Q: The starting design is a 67-residue minibinder against a YbhB/YbcL family Raf kinase inhibitor-like protein from a Vulcanimicrobiota bacterium.

Target: MIRALGRRLRGWRAGEQYRVAEDIRFARAPRALTLQSDAFADGAAIPQSKASPPLAWSGTPPQTQCLVLVVEDVDAPMLRPFVHALVYALDPATTALAAGALGRDADVAMGLNGFGKRAYAPPTPLPGHGPHRYVFTLLAVDYTPHFDQTPNRGRLLDAIAGHVLALGELTGVVER

Starting design: QKEKKLEKIYRTVYNILKKFGIHIDKKTIKKLFDAALAQYDGEDDDSLVIGLVYMVVSFKLYNDDDD

Predicted starting complex, target first:
């Protein structure tokens, strides 16, 4: 029955045009960050795991005060991409996140995912709905935002608007 | 009123989940509703219903596979 629901909703997708890198506030930011994973190539399948994938990057501009990571499903049957992780005050000297780094006990500052939790939510796309693209967007920011409450996507992006020095993307795919 | 609209959306989501044999406790579904409202403020009722159904199904699949 769930797969039949997924088939009925195949045409309903948030859309890649709503991802962070296409937001008007960030769309002209230089794509100077190279973001990679040892677990999957850009455009390739994300291995099944409950742990966040390993990530590595280069190209952080010297003026960077923190790094921000947004992980979102652009193919969820929603009007906007579904957030799987937010990280919002990574040390600018950081060049990697180990596999599993974005768990409940993460040593990094995490915002709220689409389930309202401060953690990476593994991909569990709707069976029969077709492939889902999970876009990992890393942003170099020229100041460190501070929040009195754990931010969601909207508050995080509002806080860094006008402050993004560079970004980079990595896309993985899951289909059930 | 907005509260009455949300109760109608909740009932619609619950009925869809029941039709597809998906059981989830009231506390968890309320948390998912709160998370969805933080993201979908200003969206139409049908989009919110579908988004909430998706969130519950995705959450269940994650937790049912968590063994």
């Amino acid at each position: 029955m769930i797969r039949a629901l997924g088939r009925r909703l195949r045409g309903w997708r948030a859309g890649e045009q709503y991802r962070v890198a296409e937001d008007i506030r960030f769309a002209r930011a230089p794509r100077a960050l190279t973001l990679q994973s040892d677990a999957f190539a850009d455009g390739a399948a994300i291995p099944q795991s409950k742990a966040s994938p390993p990530l590595a990057w280069s190209g952080t501009p010297p003026q960077t005060q923190c790094l921000v990571l947004v992980v979102e499903d652009v193919d969820a049957p929603m009007l906007r991409p579904f957030v799987h992780a937010l990280v919002y005050a990574l040390d600018p000297a950081t060049t990697a996140l180990a596999a599993g780094a974005l768990g409940r006990d993460a040593d990094v500052a995490m915002g709220l995912n689409g389930f309202g939790k401060r953690a990476y939510a593994p991909p569990t796309p709707l069976p029969g709905h077709g492939p889902h693209r999970y876009v990992f967007t890393l942003l170099a920011v020229d100041y460190t935002p501070h929040f009195d409450q754990t931010p969601n996507r909207g508050r995080l992006l509002d806080a860094i608007a006008g402050h993004v020095l560079a970004l980079g993307e990595l896309t993985g795919v899951v289909e059930r | 009123q907005k509260e009455k609209k949300l109760e109608k959306i909740y009932r619609t989501v619950y009925n869809i989940l029941k039709k597809f044999g998906i059981h989830i406790d009231k506390k968890t579904i309320k948390k998912l509703f709160d998370a969805a409202l933080a993201q979908y403020d200003g969206e139409d009722d049908d989009s919110l219903v579908i988004g909430l159904v998706y969130m519950v199904v995705s959450f269940k699949l994650y937790n049912d596979d968590d063994d």

How does it sit?

A: Its third helix does most of the work. Binder Tyr54 and Met55 lie against target Met78 and Phe82, Ser58 hydrogen-bonds to target Thr124, and Asp65 and Asp66 form salt bridges with target Arg176 and Lys50, respectively. The second helix rests on target Phe115, while the first meets the target's N-terminus. All structures and outcomes here are computed, with no experiment behind them.

Q: Each candidate builds on the best design so far, the incumbent, and is compared with it. What comes of changing serine 58 to aspartate and leucine 61 to phenylalanine?

A: The pair is predicted to weaken binding severely. The candidate cannot be placed reliably, so its contacts are unknown. Aspartate may disrupt the serine's hydrogen bonds to target Thr124, or phenylalanine may crowd the leucine's spot by target Pro127.

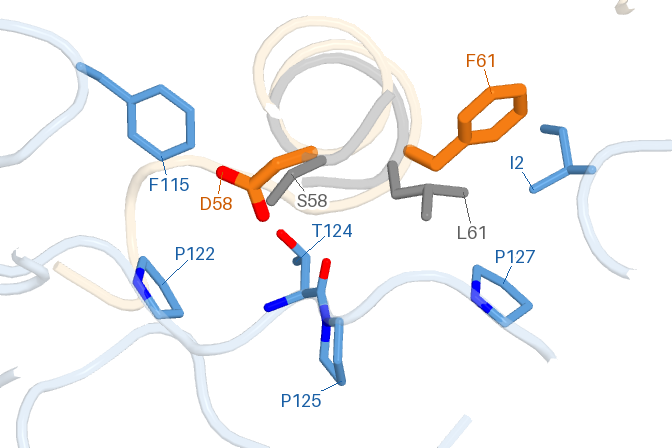
Serine 58 to aspartate and leucine 61 to phenylalanine, overlaid on the earlier pose near target Thr124 and Pro127, with old side chains gray, new ones orange and target residues blue. Here and below, any dashes link polar atoms that lie close in one sampled model; the text counts only contacts that most of the models share.

Q: What about alanine 38 to leucine with tyrosine 62 to arginine?

A: Predicted binding stays about level, so the incumbent remains. Either residue at 38, in the second helix, only grazes target Asn152. Arginine keeps the tyrosine's contacts with target Pro122 and Thr124, suggesting that this site needs no aromatic ring.

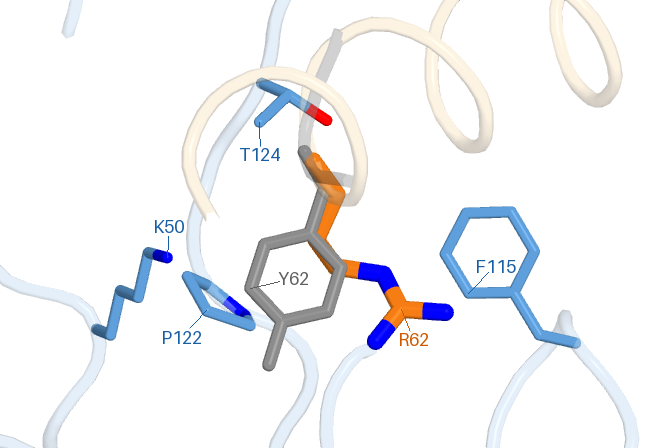
Tyrosine 62 to arginine, beside target Pro122 and Thr124.

Q: And tyrosine 40 to leucine with valine 57 to tryptophan?

A: The modelled interaction gets far weaker, and no dependable arrangement emerges. In the incumbent, the loop residue Tyr40 leans on target Met78, and Val57 on target Leu126. Tryptophan may be too large for the valine's space, though either change could be responsible.

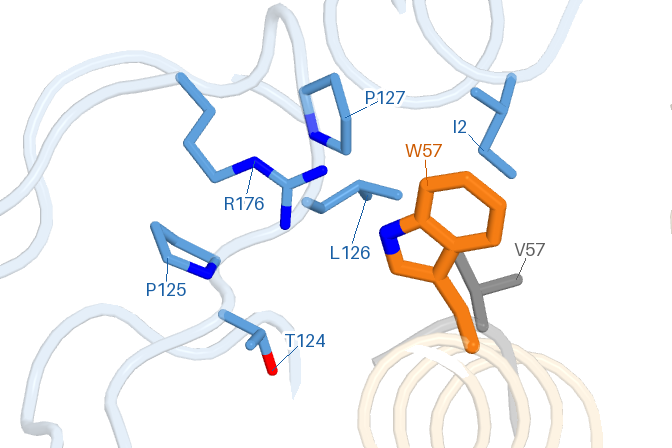
Valine 57 to tryptophan, near target Ile2, Leu126 and Pro127.

Q: How do isoleucine 22 to threonine and tyrosine 54 to tryptophan fare?

A: They underperform in silico. The smaller, polar threonine in the binder's loop nearly loses target Ile2. Tryptophan keeps the tyrosine's neighbours, while binder Gln39 shifts its hydrogen bond from the backbone of target Gly114 to that of Asn113. New contacts with target Asn152 apparently fail to compensate.

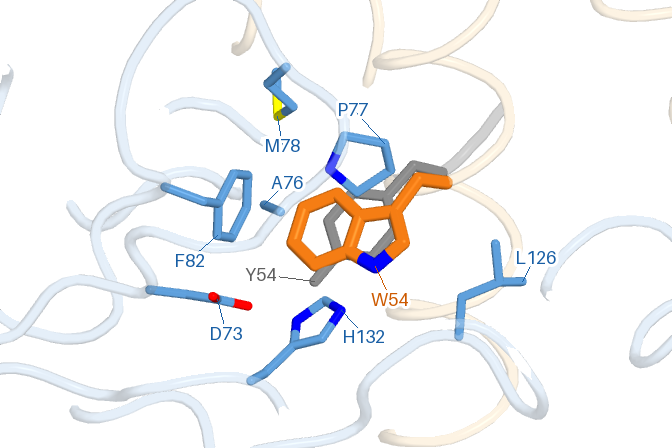
Tyrosine 54 to tryptophan, among target Pro77, Met78 and Phe82.

Q: What happens with valine 53 to isoleucine and aspartate 65 to glutamine?

A: Modelled binding hardly moves, and neither is kept. Binder position 53 stays at the fringe of target Leu5. Glutamine gives up the salt bridge to target Arg176 but rests against target Lys50, retaining the backbone hydrogen bond there. That bridge may be dispensable.

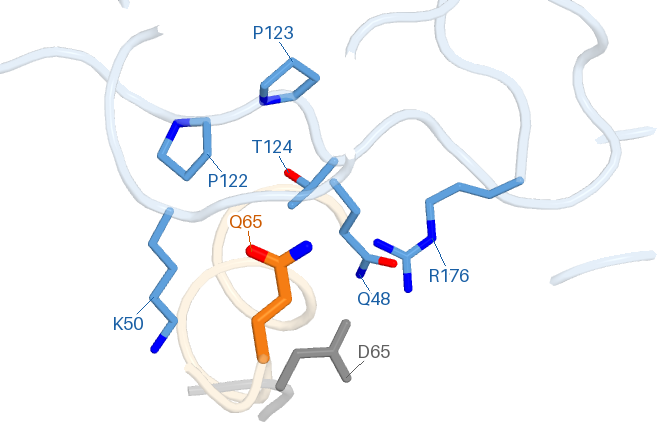
Aspartate 65 to glutamine, near target Lys50 and Arg176.

Q: And lysine 19 to methionine with glutamate 43 to alanine?

A: This ties in silico, leaving the incumbent in place. Binder position 19 skims target Met1 either way. Shortening loop residue 43 removes most of its contact with target Leu79, while binder Val57 picks up target Ile2.

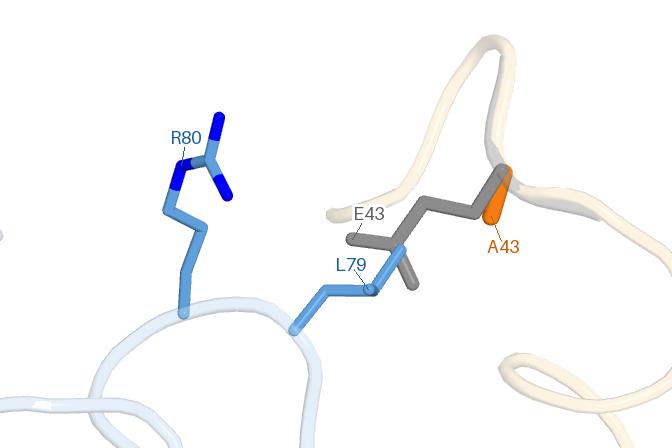
Glutamate 43 to alanine, beside target Leu79 and Arg80.

Q: What of phenylalanine 20 to tyrosine and phenylalanine 59 to tyrosine?

A: Together they are predicted to improve binding, and both are carried forward. The first-helix ring at 20 still lies on target Met1 and Leu5, and the third-helix ring at 59 on target Phe115. Hydroxyls may suit partly exposed rings, but the unchanged contacts do not explain the gain.

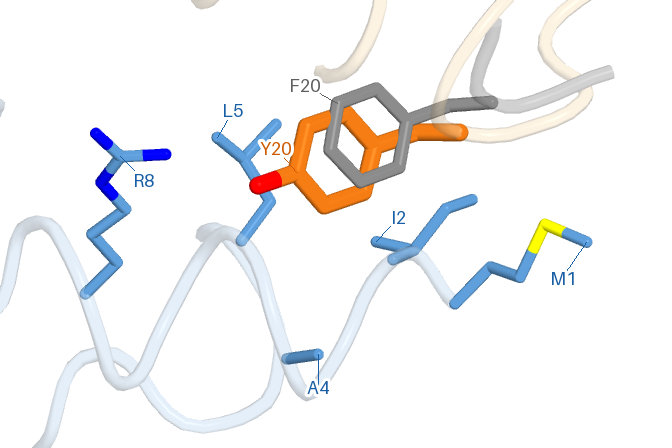
Phenylalanine 20 to tyrosine, beside target Met1, Ala4 and Leu5.

Q: How about isoleucine 50 to methionine and leucine 61 to lysine?

A: These are predicted to impair binding. Methionine retains target Leu9 and Trp12, but lysine loses target Pro127 and brings a positive charge near target Arg176, making repulsion a plausible cause. Binder Tyr54 also loses target Met78 while gaining a hydrogen bond to target Asp73.

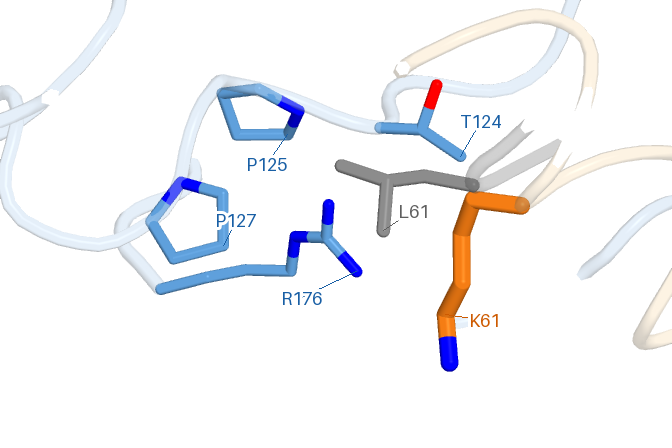
Leucine 61 to lysine, near target Thr124, Pro127 and Arg176.

Q: And isoleucine 50 to phenylalanine with tyrosine 54 to tryptophan?

A: The modelled interaction gets weaker. Binder position 50 still meets target Leu9 and Trp12, and 54 keeps its nonpolar patch, so the contacts offer no clear reason. Both candidates with Trp54 fall behind, hinting at excess bulk, though neither isolates it.

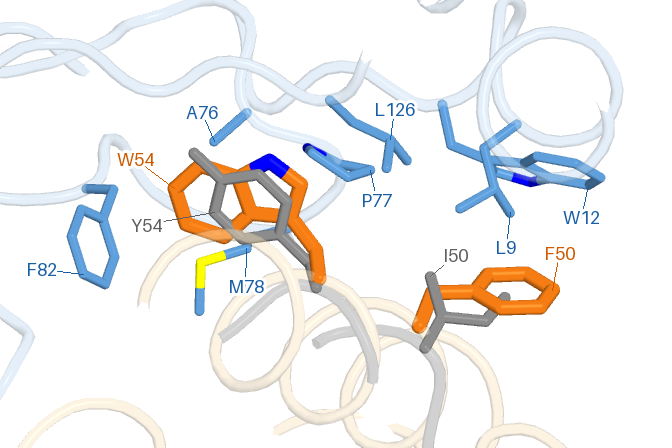
Isoleucine 50 to phenylalanine and tyrosine 54 to tryptophan, near target Trp12, Pro77 and Phe82.

Q: What do alanine 35 to valine and tyrosine 62 to leucine do?

A: They are predicted to boost binding, making this candidate the incumbent. In the second helix, valine keeps target Phe115 and also reaches Gly116. Leucine preserves the tyrosine's contacts with target Pro122 and Thr124. Fuller coverage around target Phe115 may help, but the credit belongs to the pair.

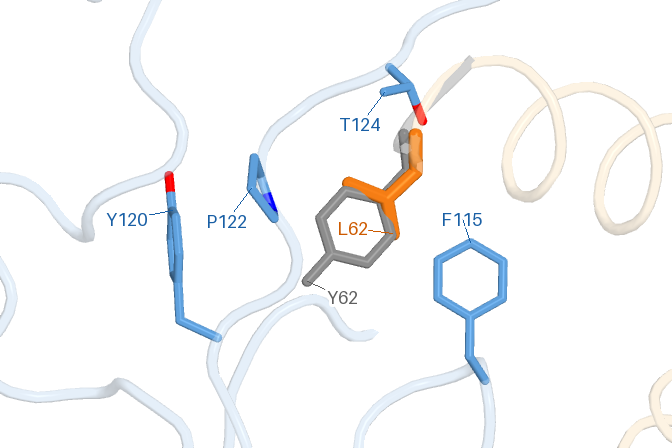
Tyrosine 62 to leucine, beside target Phe115, Pro122 and Thr124.

Q: What about serine 47 to aspartate and aspartate 65 to glutamate?

A: Computed binding is essentially unchanged, so neither stays. Early in the third helix, aspartate loosens the serine's contact with target Trp12 and Leu79. Glutamate forms a salt bridge to target Arg176, whereas this incumbent's Asp65 only brushes target Lys50. The effects may cancel, or both be small.

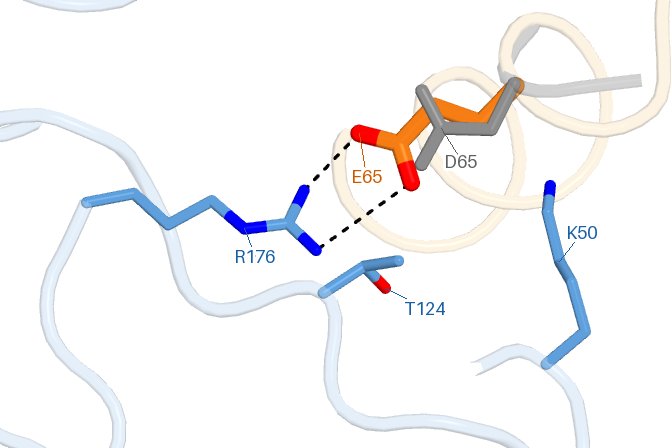
Aspartate 65 to glutamate, near target Lys50 and Arg176.

Q: And valine 57 to glutamate with tyrosine 59 to phenylalanine?

A: That combination is predicted to diminish binding. Glutamate keeps target Ile2 but loses Leu126, and binder Ser58 loses its backbone hydrogen bond to target Thr124. Either ring at 59 touches target Phe115, so a charge in nonpolar surroundings seems the likelier problem.

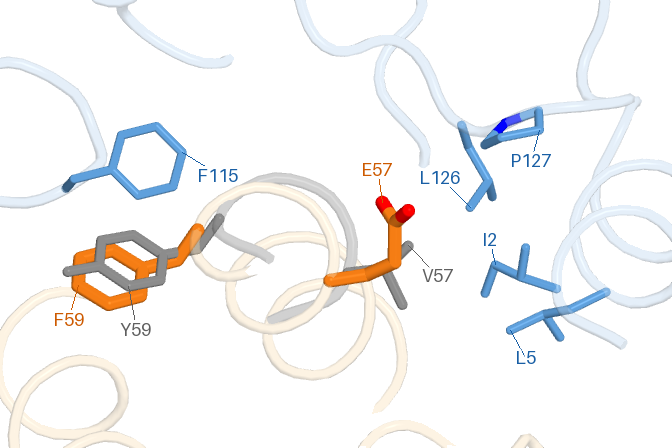
Valine 57 to glutamate and tyrosine 59 to phenylalanine, near target Ile2, Phe115 and Leu126.

Q: What if tyrosine 59 to phenylalanine comes with leucine 62 to tryptophan?

A: The candidate roughly matches the incumbent in silico and does not replace it. Binder Phe59 stays on target Phe115. Tryptophan keeps target Pro122 and trades Thr124 for Phe115 and Ala121. This points further toward glutamate as the previous candidate's trouble.

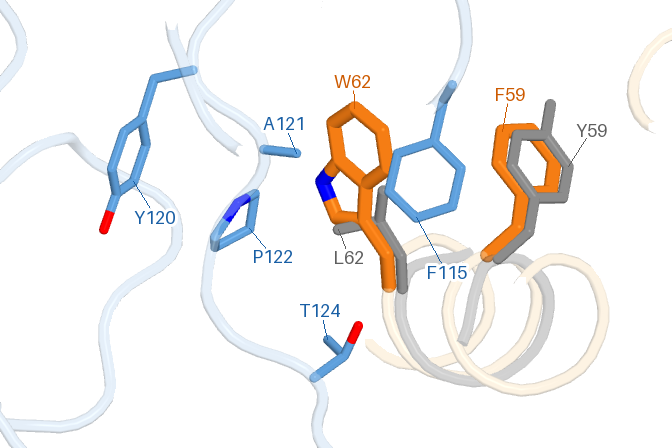
Tyrosine 59 to phenylalanine and leucine 62 to tryptophan, beside target Phe115, Ala121 and Pro122.

Q: How do serine 47 to leucine and glycine 51 to methionine compare?

A: They are predicted to weaken binding. Leucine retains target Trp12 and Leu79, and methionine presses on target Met78 and Leu79 where glycine offers little. However, binder Tyr40 and Glu43 lose their contacts with Met78 and Leu79, suggesting that added bulk displaces the binder's own loop.

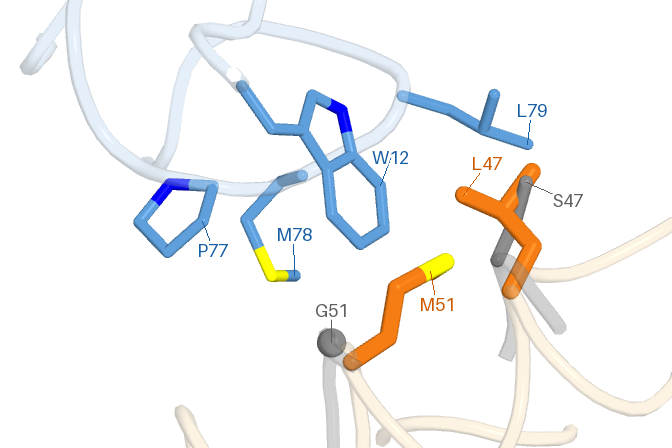
Serine 47 to leucine and glycine 51 to methionine, near target Trp12, Met78 and Leu79.

Q: And tyrosine 54 to glutamate with tyrosine 59 to arginine?

A: This underperforms badly in silico, with no trustworthy placement. Both changes replace rings with charges at nonpolar sites, around target Pro77 and Phe82 for 54 and target Phe115 for 59. Lost packing and the cost of stripping water from charges are likely explanations.

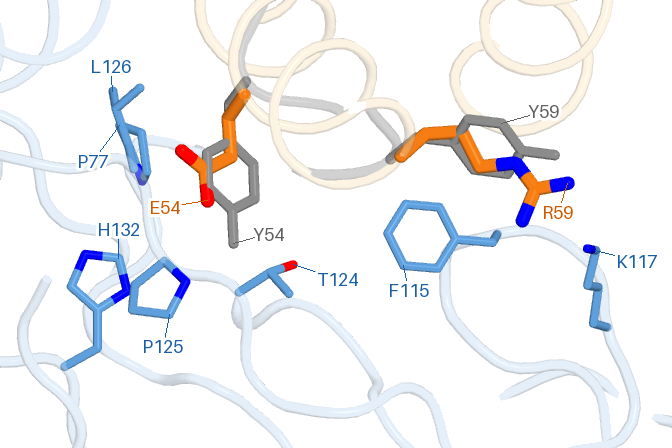
Tyrosine 54 to glutamate and tyrosine 59 to arginine, near target Pro77, Phe115 and Leu126.

Q: What comes of glutamine 39 to leucine and aspartate 66 to tryptophan?

A: The modelled interaction weakens. Leucine's side chain cannot make the glutamine's hydrogen bond to the backbone of target Gly114, and tryptophan in the binder's tail loses a faint contact with target Lys50. Neither settles on the target, so the added hydrophobic surface appears wasted.

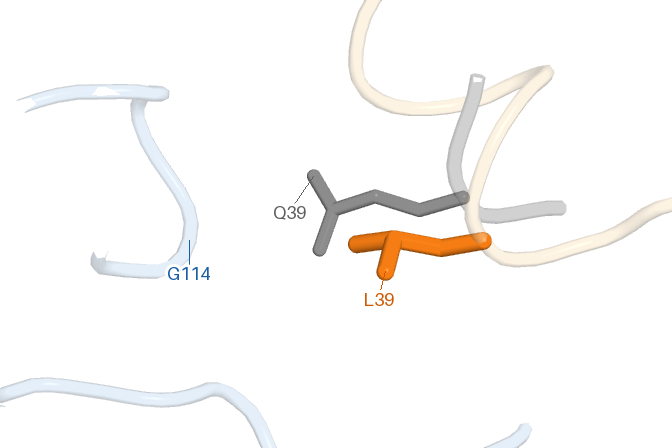
Glutamine 39 to leucine, near target Gly114.

Q: What about tyrosine 54 to phenylalanine and methionine 55 to isoleucine?

A: The pair is predicted to strengthen binding, and both join the incumbent. Phenylalanine keeps target Ala76, Pro77, Met78 and Phe82, though it loses Leu126. Isoleucine retains target Met78 and Phe82 and adds Phe115. Removing a hydroxyl from a nonpolar patch may help, as may the isoleucine's extra packing; their shares are unresolved.

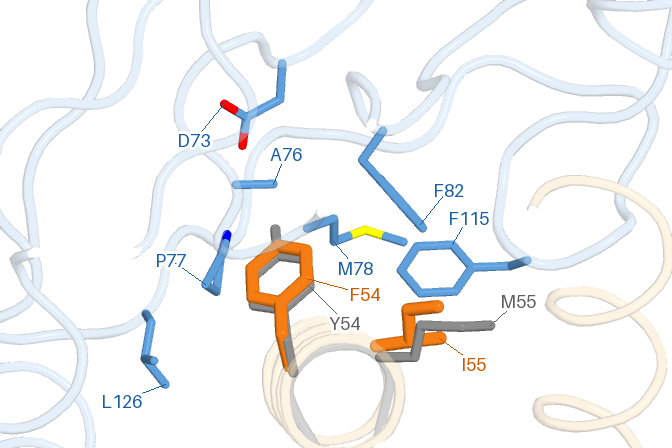
Tyrosine 54 to phenylalanine and methionine 55 to isoleucine, among target Met78, Phe82 and Phe115.

Q: And valine 35 to isoleucine with tyrosine 40 to serine?

A: Predicted binding holds steady, and the incumbent stands. Isoleucine keeps target Phe115 and Gly116, although binder Leu32 slips off Phe115. Serine gives up the tyrosine's contacts with target Met78 and Arg80, suggesting that this loop can do without its ring.

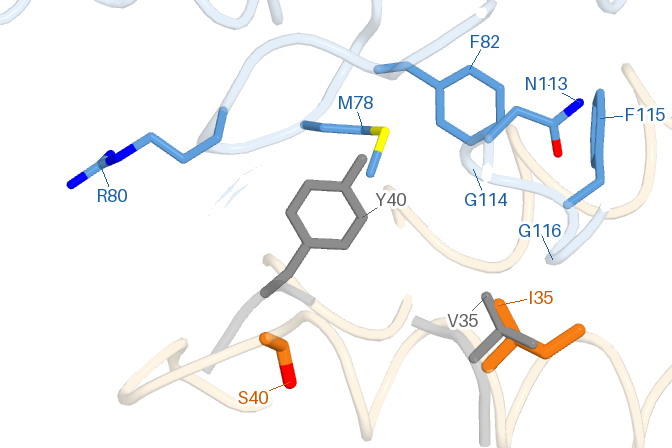
Valine 35 to isoleucine and tyrosine 40 to serine, near target Met78, Arg80 and Phe115.

Q: Which design comes out best overall?

A: The one carrying Tyr20, Val35, Phe54, Ile55, Tyr59 and Leu62. It far outperforms the starting design in silico, and its interface is predicted with confidence.

Final design: QKEKKLEKIYRTVYNILKKYGIHIDKKTIKKLFDVALAQYDGEDDDSLVIGLVFIVVSYKLLNDDDD

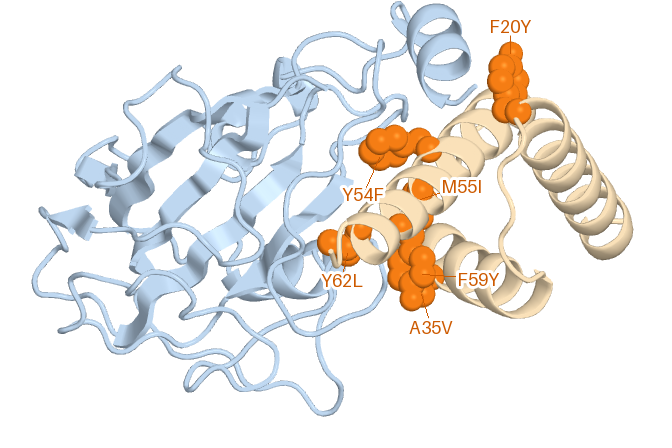
The final complex, with the target pale blue, the binder pale orange and side chains that differ from the start as orange spheres.

Q: So what does this target want from a binder?

A: The predictions favor a mostly nonpolar helical face with a small polar anchor. Binder Phe54 and Ile55 cover the patch around target Met78 and Phe82, while Ser58 hydrogen-bonds to target Thr124. Branched aliphatic side chains suit the flanks: Ile50 against target Leu9 and Trp12, Val57 against target Ile2 and Leu126, and Leu61 against target Pro127.

They also favor surrounding target Phe115 with binder Val35, Ile55, Tyr59 and Leu62, and laying Tyr20 along the target's N-terminus. Binder position 62 accepts varied side chains, and 40, 43 and 65 appear forgiving.

The things to avoid are charges at binder positions 54, 57, 58, 59 and 61, extra bulk at 50, 51, 54 and 57, and hydrophobic replacements at 39 and 66 that find no partner. Because the changes come in pairs, each single-position preference remains an inference.